The target is a response regulatory domain-containing protein from Alphaproteobacteria.

Target sequence: MPDGQHRSVFLVEDEVMIRMMVSDMLEELGYSVAAEAGDIDEAVRLVQCTEFDIAILDVNVNGKVISPVAEAVQMRNRPFVFATGYGVQGLPEKFRDRPTLQKPFQMETLARMIETTLKGVAA

Starting nanobody, numbered sequentially rather than by an antibody scheme: EVQLLESGGGEVQPGGSLRLSCAASGFTLSTYATSWYRQAPGKQREWVSTISRRGSTEYAESVKGRFTISRDNAKNTLYLQMSSLRAEDTAVYYCARFDYDKPAALNPDDRYVWGQGTLVTVKP

The two are predicted to dock like this:
């Protein structure tokens, strides 16, 4: 983990139980959760007004693809990773090469993905 | 064996209060996200509230400000304090343990361990 636990995460996940579980993992790892969203429209609004260091984006939110949110995060020049229960299927074509977490994932896997993604931005 | 046992249901007047309890055995309650759901006659089971492992709480819009989820780790018991009860709150209330480690399931209910339920009736 980088020094200082002030790194913050924007989390988009429509299933309340999964969103709460992932938020708990992030807090245990020393990240703060800057905002959470459970639907696409809410997520797009929050991207515009929330400061965060990295986003974790479910690829399918209430049956809709995550593309508008991923595009908004990219416009903010922030790194992001996807979470999916479908492997690479369902990823937006534009972002098929982005880091992806397969649900369910362990806390250690989450930590490594975030750390690697943040280091990739710095390098 | 993992078990959840609800109690505290009953009849209440509109505007009244009830506290539901869910005694957990076979696992430590605070190591899982745990929830209350309810099912009115002829309706689908609907989510009411969840408390996370760390103690964060969330509520369905229909119960925000009226219901409070909590737990007592020493008693291994989950609670739902219900106030300002309405006829629409009449339902069988279930507690549930969410098992995040199960793979994505074709039936969402398969990711939960369920209690048997306790009936809450709000009189007209």

Every structure and binding outcome here was computed, not measured.

## Round 1: P103I

The nanobody's P103, in CDR3, only grazed target P104. Replacing it with isoleucine gave a design that scored above the start and became the current lead. I103 rested against target K103 and P104, although the binder's Y100 lost contact with target I18. The branched hydrocarbon probably covered a surface that proline's compact ring could hardly reach.

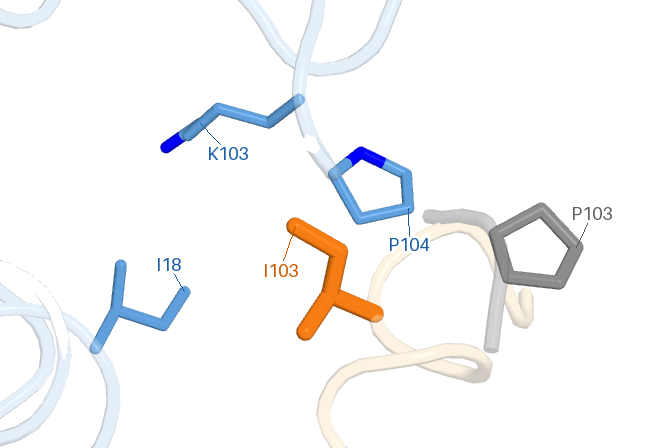
P103I near target I18, K103 and P104 (blue), with the old side chain (gray) laid onto the pose of the new one (orange). Only one of the repeated predictions is pictured each time, with dashes for its possible hydrogen bonds; the text goes by what most predictions agree on, which may be fewer bonds.

## Round 2: Y100F

In CDR3, Y100 lay against target M21, M25 and P104 and hydrogen-bonded to the backbone of target F105. Y100F removed only its hydroxyl. The variant scored about level with the current lead, so tyrosine stayed. F100 lost the hydrogen bond but touched all of the same residues, suggesting that the ring mattered more than the hydroxyl on this nonpolar patch.

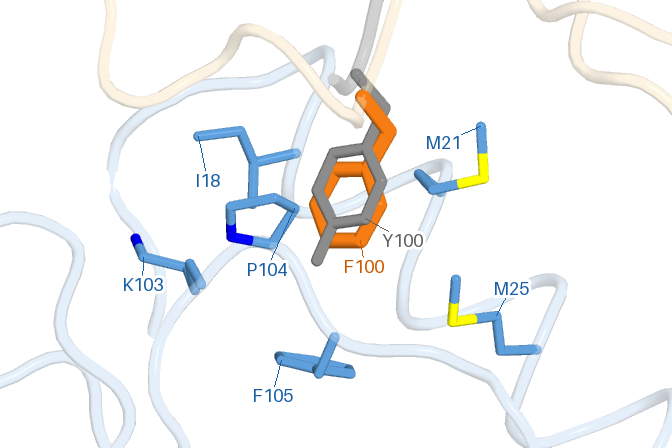
Y100F among target M21, M25, P104 and F105.

## Round 3: S35Y

S35Y put a large aromatic side chain in place of a CDR1 serine that just brushed target M17. The calculation strongly disfavored it, and it was dropped. No reliable bound structure emerged, so there were no new contacts to explain the result. Tyrosine may have been too bulky for the space around the serine.

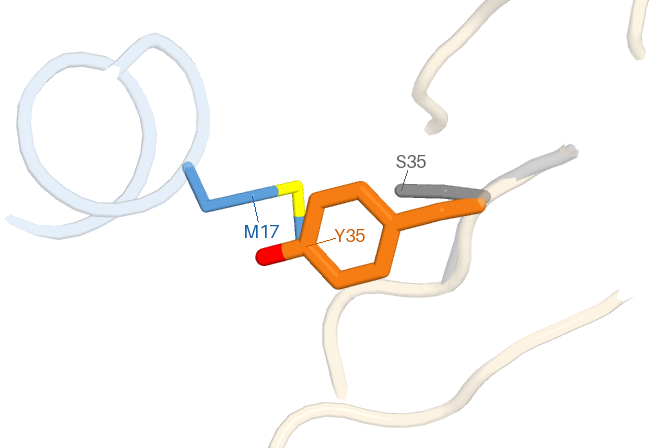
S35Y beside target M17, with the variant laid onto the earlier design's pose.

## Round 4: Y100I

Isoleucine replaced the binder's Y100, which spanned target M21, M25 and P104. This variant scored far below the current lead and could not be placed on the target with confidence. Since phenylalanine had been tolerated, hydrophobicity alone seemed insufficient: a short, branched side chain cannot offer the reach or flat face of a ring.

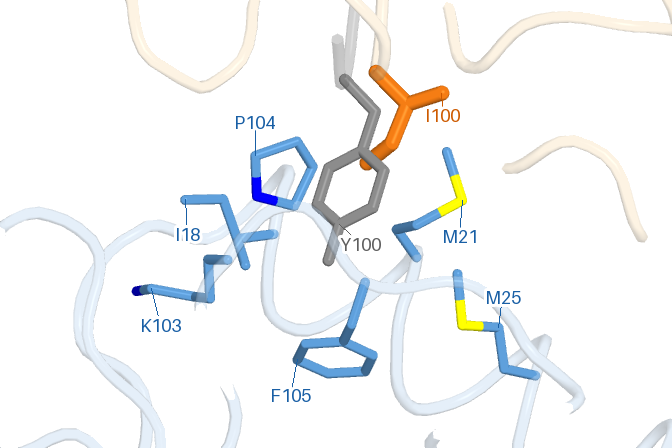
Y100I laid onto the earlier design's pose, near target M21, M25, P104 and F105.

## Round 5: S56V

S56, in CDR2, made only glancing contact with target M20 and D24. With valine there, the calculation showed no real preference, and serine was kept. V56 still only skimmed M20, while the binder's R54 gained a salt bridge to D24. Valine was probably too short to bury much additional surface from this position.

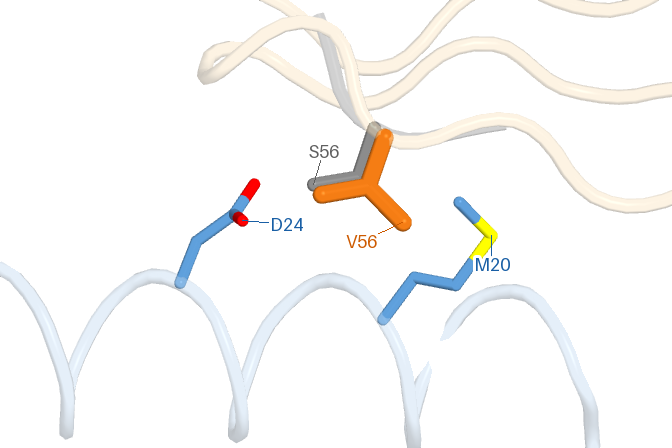
S56V beside target M20 and D24.

## Round 6: T34I/T57W

Both mutations enlarged binder threonines: T34 in CDR1 had no consistent target contact, and T57 in CDR2 lightly touched target M20. The pair performed much like the current lead in silico and was not carried forward.

Neither new side chain engaged the target more than the old one had. Elsewhere, target D24 lost its hydrogen bond with binder S52 but gained a salt bridge with binder R53, and binder Y100 regained target I18. Extra bulk apparently offered little where it did not meet the target.

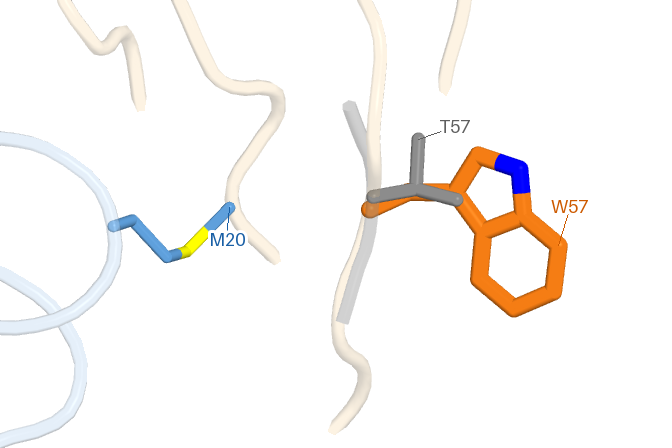
T57W near target M20.

## Round 7: R53K/R111G

R53, in CDR2, formed a salt bridge with target E28 and a backbone hydrogen bond with target D24. R111, in CDR3, hydrogen-bonded to target Y86. Changing them to lysine and glycine, respectively, was neither favored nor disfavored, and the current lead stood.

K53 kept the backbone bond but not the salt bridge, and G111 made no lasting contact. Binder I103 also lost target K103, while binder S35, Y100 and D101 picked up target M17, I18 and Q106, respectively. Either the lost contacts were worth little or the gains offset them.

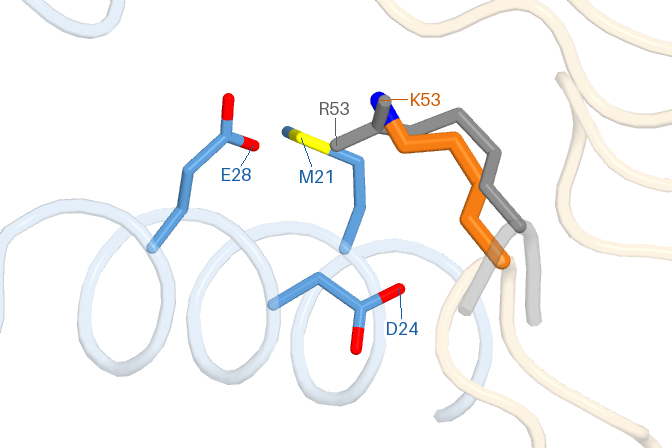
R53K with target M21, D24 and E28.

## Round 8: Y100L

Leucine took the place of the binder's Y100 over target M21, M25 and P104. The variant underperformed badly in silico and was set aside, with no dependable binding geometry. Leucine branches farther from the backbone than isoleucine does, yet both fared poorly, which pointed to the missing ring rather than the branching pattern.

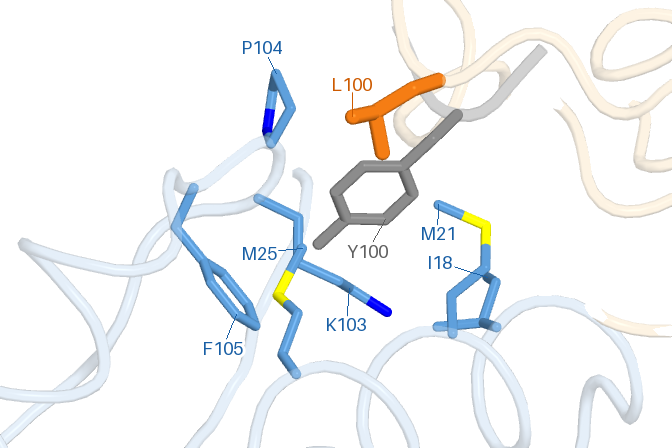
Y100L near target M21, M25, P104 and F105.

## Round 9: F98K

F98, in CDR3, sat against target M17 and I18, and the mutation exchanged its ring for a flexible, positively charged lysine. The result fell far below the current lead, so F98 remained. The modelled complex was too uncertain to interpret. A plausible cost was placing a charge against nonpolar side chains, which cannot replace the water it must shed.

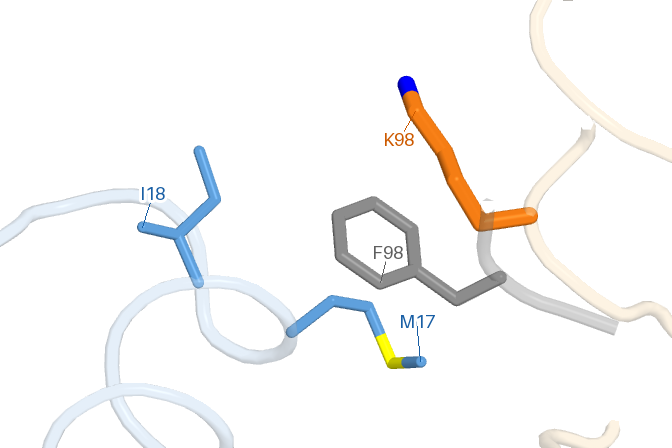
F98K laid onto the earlier design's pose, beside target M17 and I18.

## Round 10: S56R/E58V

In CDR2, S56 hardly reached target M20 and D24, while E58 leaned on M20 with its negative charge close to that of target E36. S56R/E58V outperformed the current lead in silico and replaced it.

R56 formed a salt bridge with E36 and a hydrogen bond with target S23, and V58 kept the M20 contact without the charge. Binder R53 gained target M21, while the nanobody's framework residue W47 lost target V16. Turning repulsion near E36 into attraction was the likely benefit, though neither mutation could be credited alone.

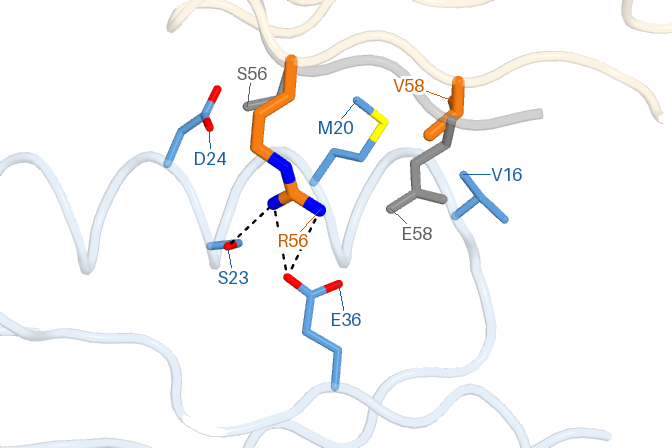
S56R/E58V with target V16, M20, S23, D24 and E36.

## Round 11: R53K/R56N

The binder's R53 now touched target M21, D24 and E28, and its R56 engaged target S23 and E36. With lysine at 53 and asparagine at 56, the design scored below the current lead, and both arginines were retained.

K53 held only the backbone bond to D24, and N56 merely brushed target M20, D24 and E27. Binder R54 also slipped off E28. Because R53K had been tolerated in round 7, losing the E36 salt bridge was the likelier cause, but that comparison involved a different background and partner mutation.

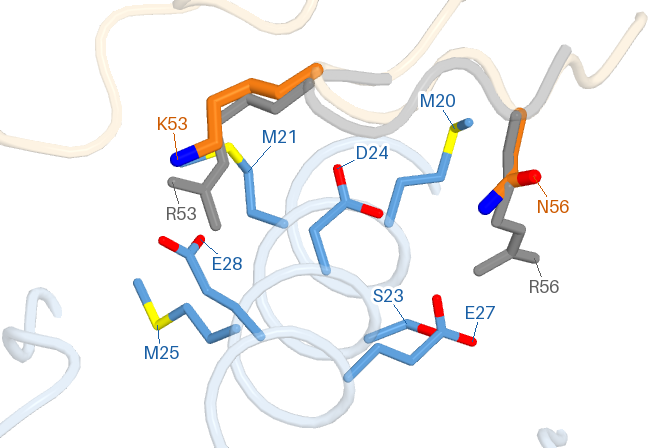
R53K/R56N near target M21, S23, D24 and E28.

## Round 12: R56S/F98Y

R56S returned the binder's partner for target S23 and E36 to serine, while F98Y added a hydroxyl to the ring lying on target M17 and I18. The combination was heavily disfavored by the calculation and went no further.

S56 only grazed target M20, and Y98 kept M17 but traded I18 for target M21. Binder R53 lost M21 and binder R54 lost a backbone bond to target D24, though binder W47 regained target V16. The missing salt bridge and a polar group in nonpolar surroundings could both have contributed.

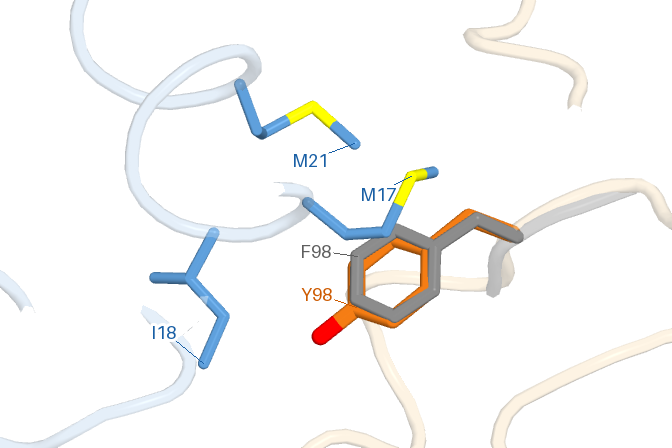
F98Y among target M17, I18 and M21.

## Round 13: Y100V

In the current lead, Y100 covered target I18, M21, M25 and P104 and bonded to the backbone of target F105. Valine in its place scored far lower and was not kept. As with isoleucine and leucine, no trustworthy arrangement of the complex was found. This still smaller side chain presumably could not span the patch.

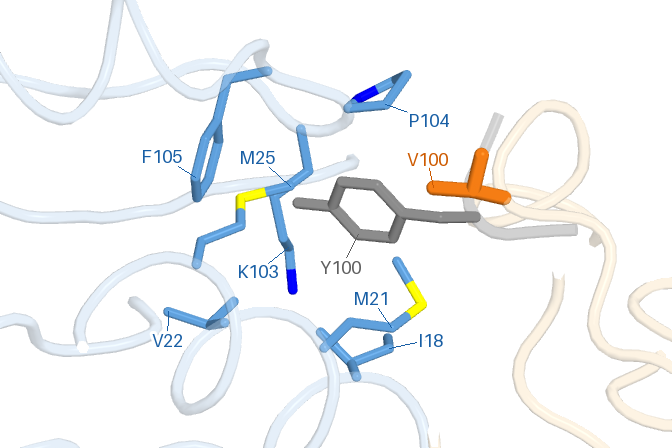
Y100V near target I18, M21, M25, P104 and F105.

## Round 14: A33L

A33L lengthened a CDR1 alanine that scarcely reached target M17. The calculation strongly favored the variant, making it the current lead. L33 nestled against target M17, M20 and M21. Methionines are flexible and nonpolar, and probably molded around the leucine as it filled space that alanine had left open. That packing apparently outweighed the loss of hydrogen bonds from binder R54 to target D24 and from binder R56 to target S23.

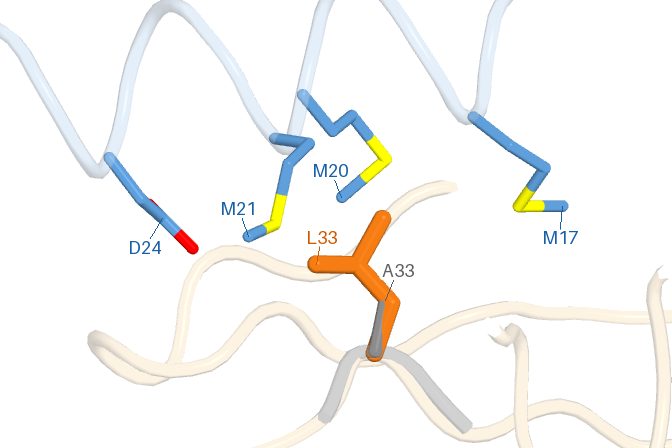
A33L with target M17, M20, M21 and D24.

## Round 15: Y100S

Serine kept a hydroxyl but removed the ring of binder Y100, which contacted target M21, M25, P104 and F105. This design underperformed the current lead by a wide margin in silico and was discarded. S100 made only faint contact with M21 and P104 and no bond to F105. Binder L33 and R53 also lost target M17 and M21, respectively, hinting that the ring helped seat the other loops.

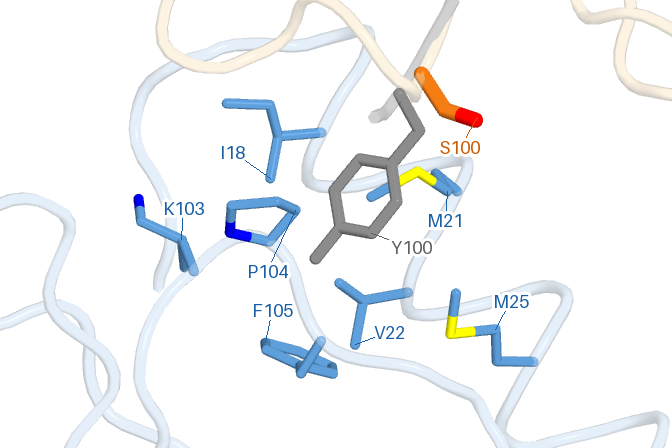
Y100S among target M21, M25, P104 and F105.

## Round 16: R53S/F98E

Serine replaced the binder's R53, which contacted target M21, D24 and E28, and glutamate replaced its F98, which rested on target M17. The pair scored far below the current lead, which was unchanged, and gave no convincing bound model. Serine could not preserve the E28 salt bridge, and glutamate, like lysine earlier, probably suited the nonpolar site poorly. Their separate effects remained unknown.

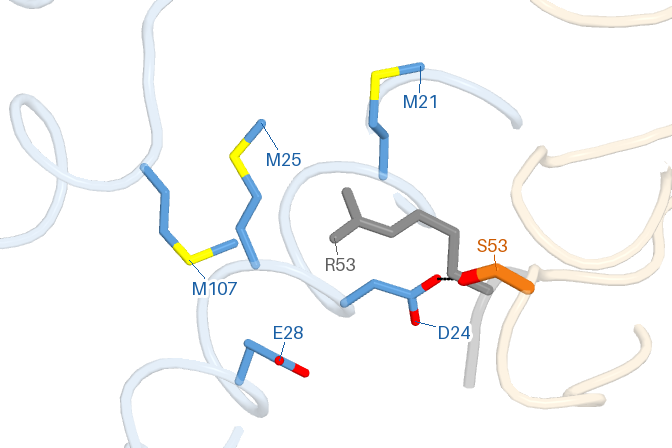
R53S near target M21, D24, M25 and E28.

## Round 17: Y100N

Y100N put a small polar amide where the binder's tyrosine met target M21, M25, P104 and F105. It was sharply disfavored by the calculation, and tyrosine stayed. N100 touched only M21, and binder R53 lost its own contact with that methionine. Asparagine seemed to lack both the reach and the nonpolar area of an aromatic ring.

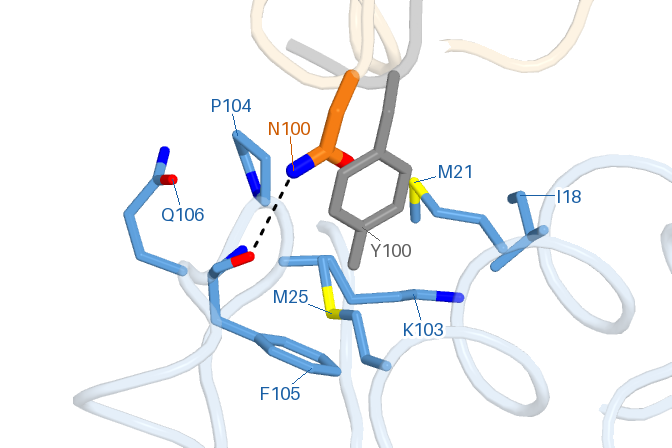
Y100N with target M21, M25, P104 and F105.

## The final design and the target's preferences

The best design overall was the lead from round 14. It carried A33L/S56R/E58V/P103I, scored far above the start and had a confidently predicted interface.

Final sequence: EVQLLESGGGEVQPGGSLRLSCAASGFTLSTYLTSWYRQAPGKQREWVSTISRRGRTVYAESVKGRFTISRDNAKNTLYLQMSSLRAEDTAVYYCARFDYDKIAALNPDDRYVWGQGTLVTVKP

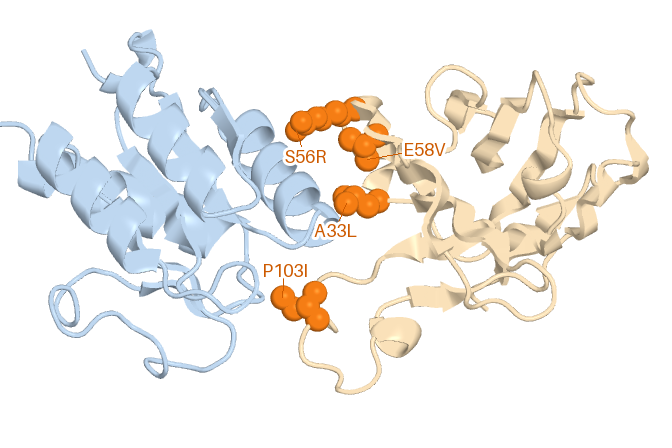
The final complex, with the target pale blue, the binder pale orange and side chains that differ from the start as orange spheres.

The predictions favored a binder that covered the target's methionine-rich helical surface with well-fitted nonpolar side chains. Leucine at binder position 33 met target M17, M20 and M21, alongside contacts from binder T50, V58 and F98. Position 100 needed an aromatic ring, tyrosine or phenylalanine, to reach from target M21 and M25 to the loop at P104 and F105. Isoleucine at binder position 103 extended the coverage to target I18, K103 and P104.

Beside that core, the predictions favored a positively charged CDR2 facing the target's acidic residues, with the best support for arginine at 56 paired with neutral valine at 58, near target E36. Binder S52, R53 and R54 met target D24, E28 and E27, respectively, and R111 in CDR3 paired with target E15, though none of these was shown to be essential.

The changes to avoid, by these calculations, were a nonaromatic residue at binder position 100, a charge at 98 and a bulky ring at 35. Larger side chains at 34 and 57, which hardly reached the target, brought no predicted gain.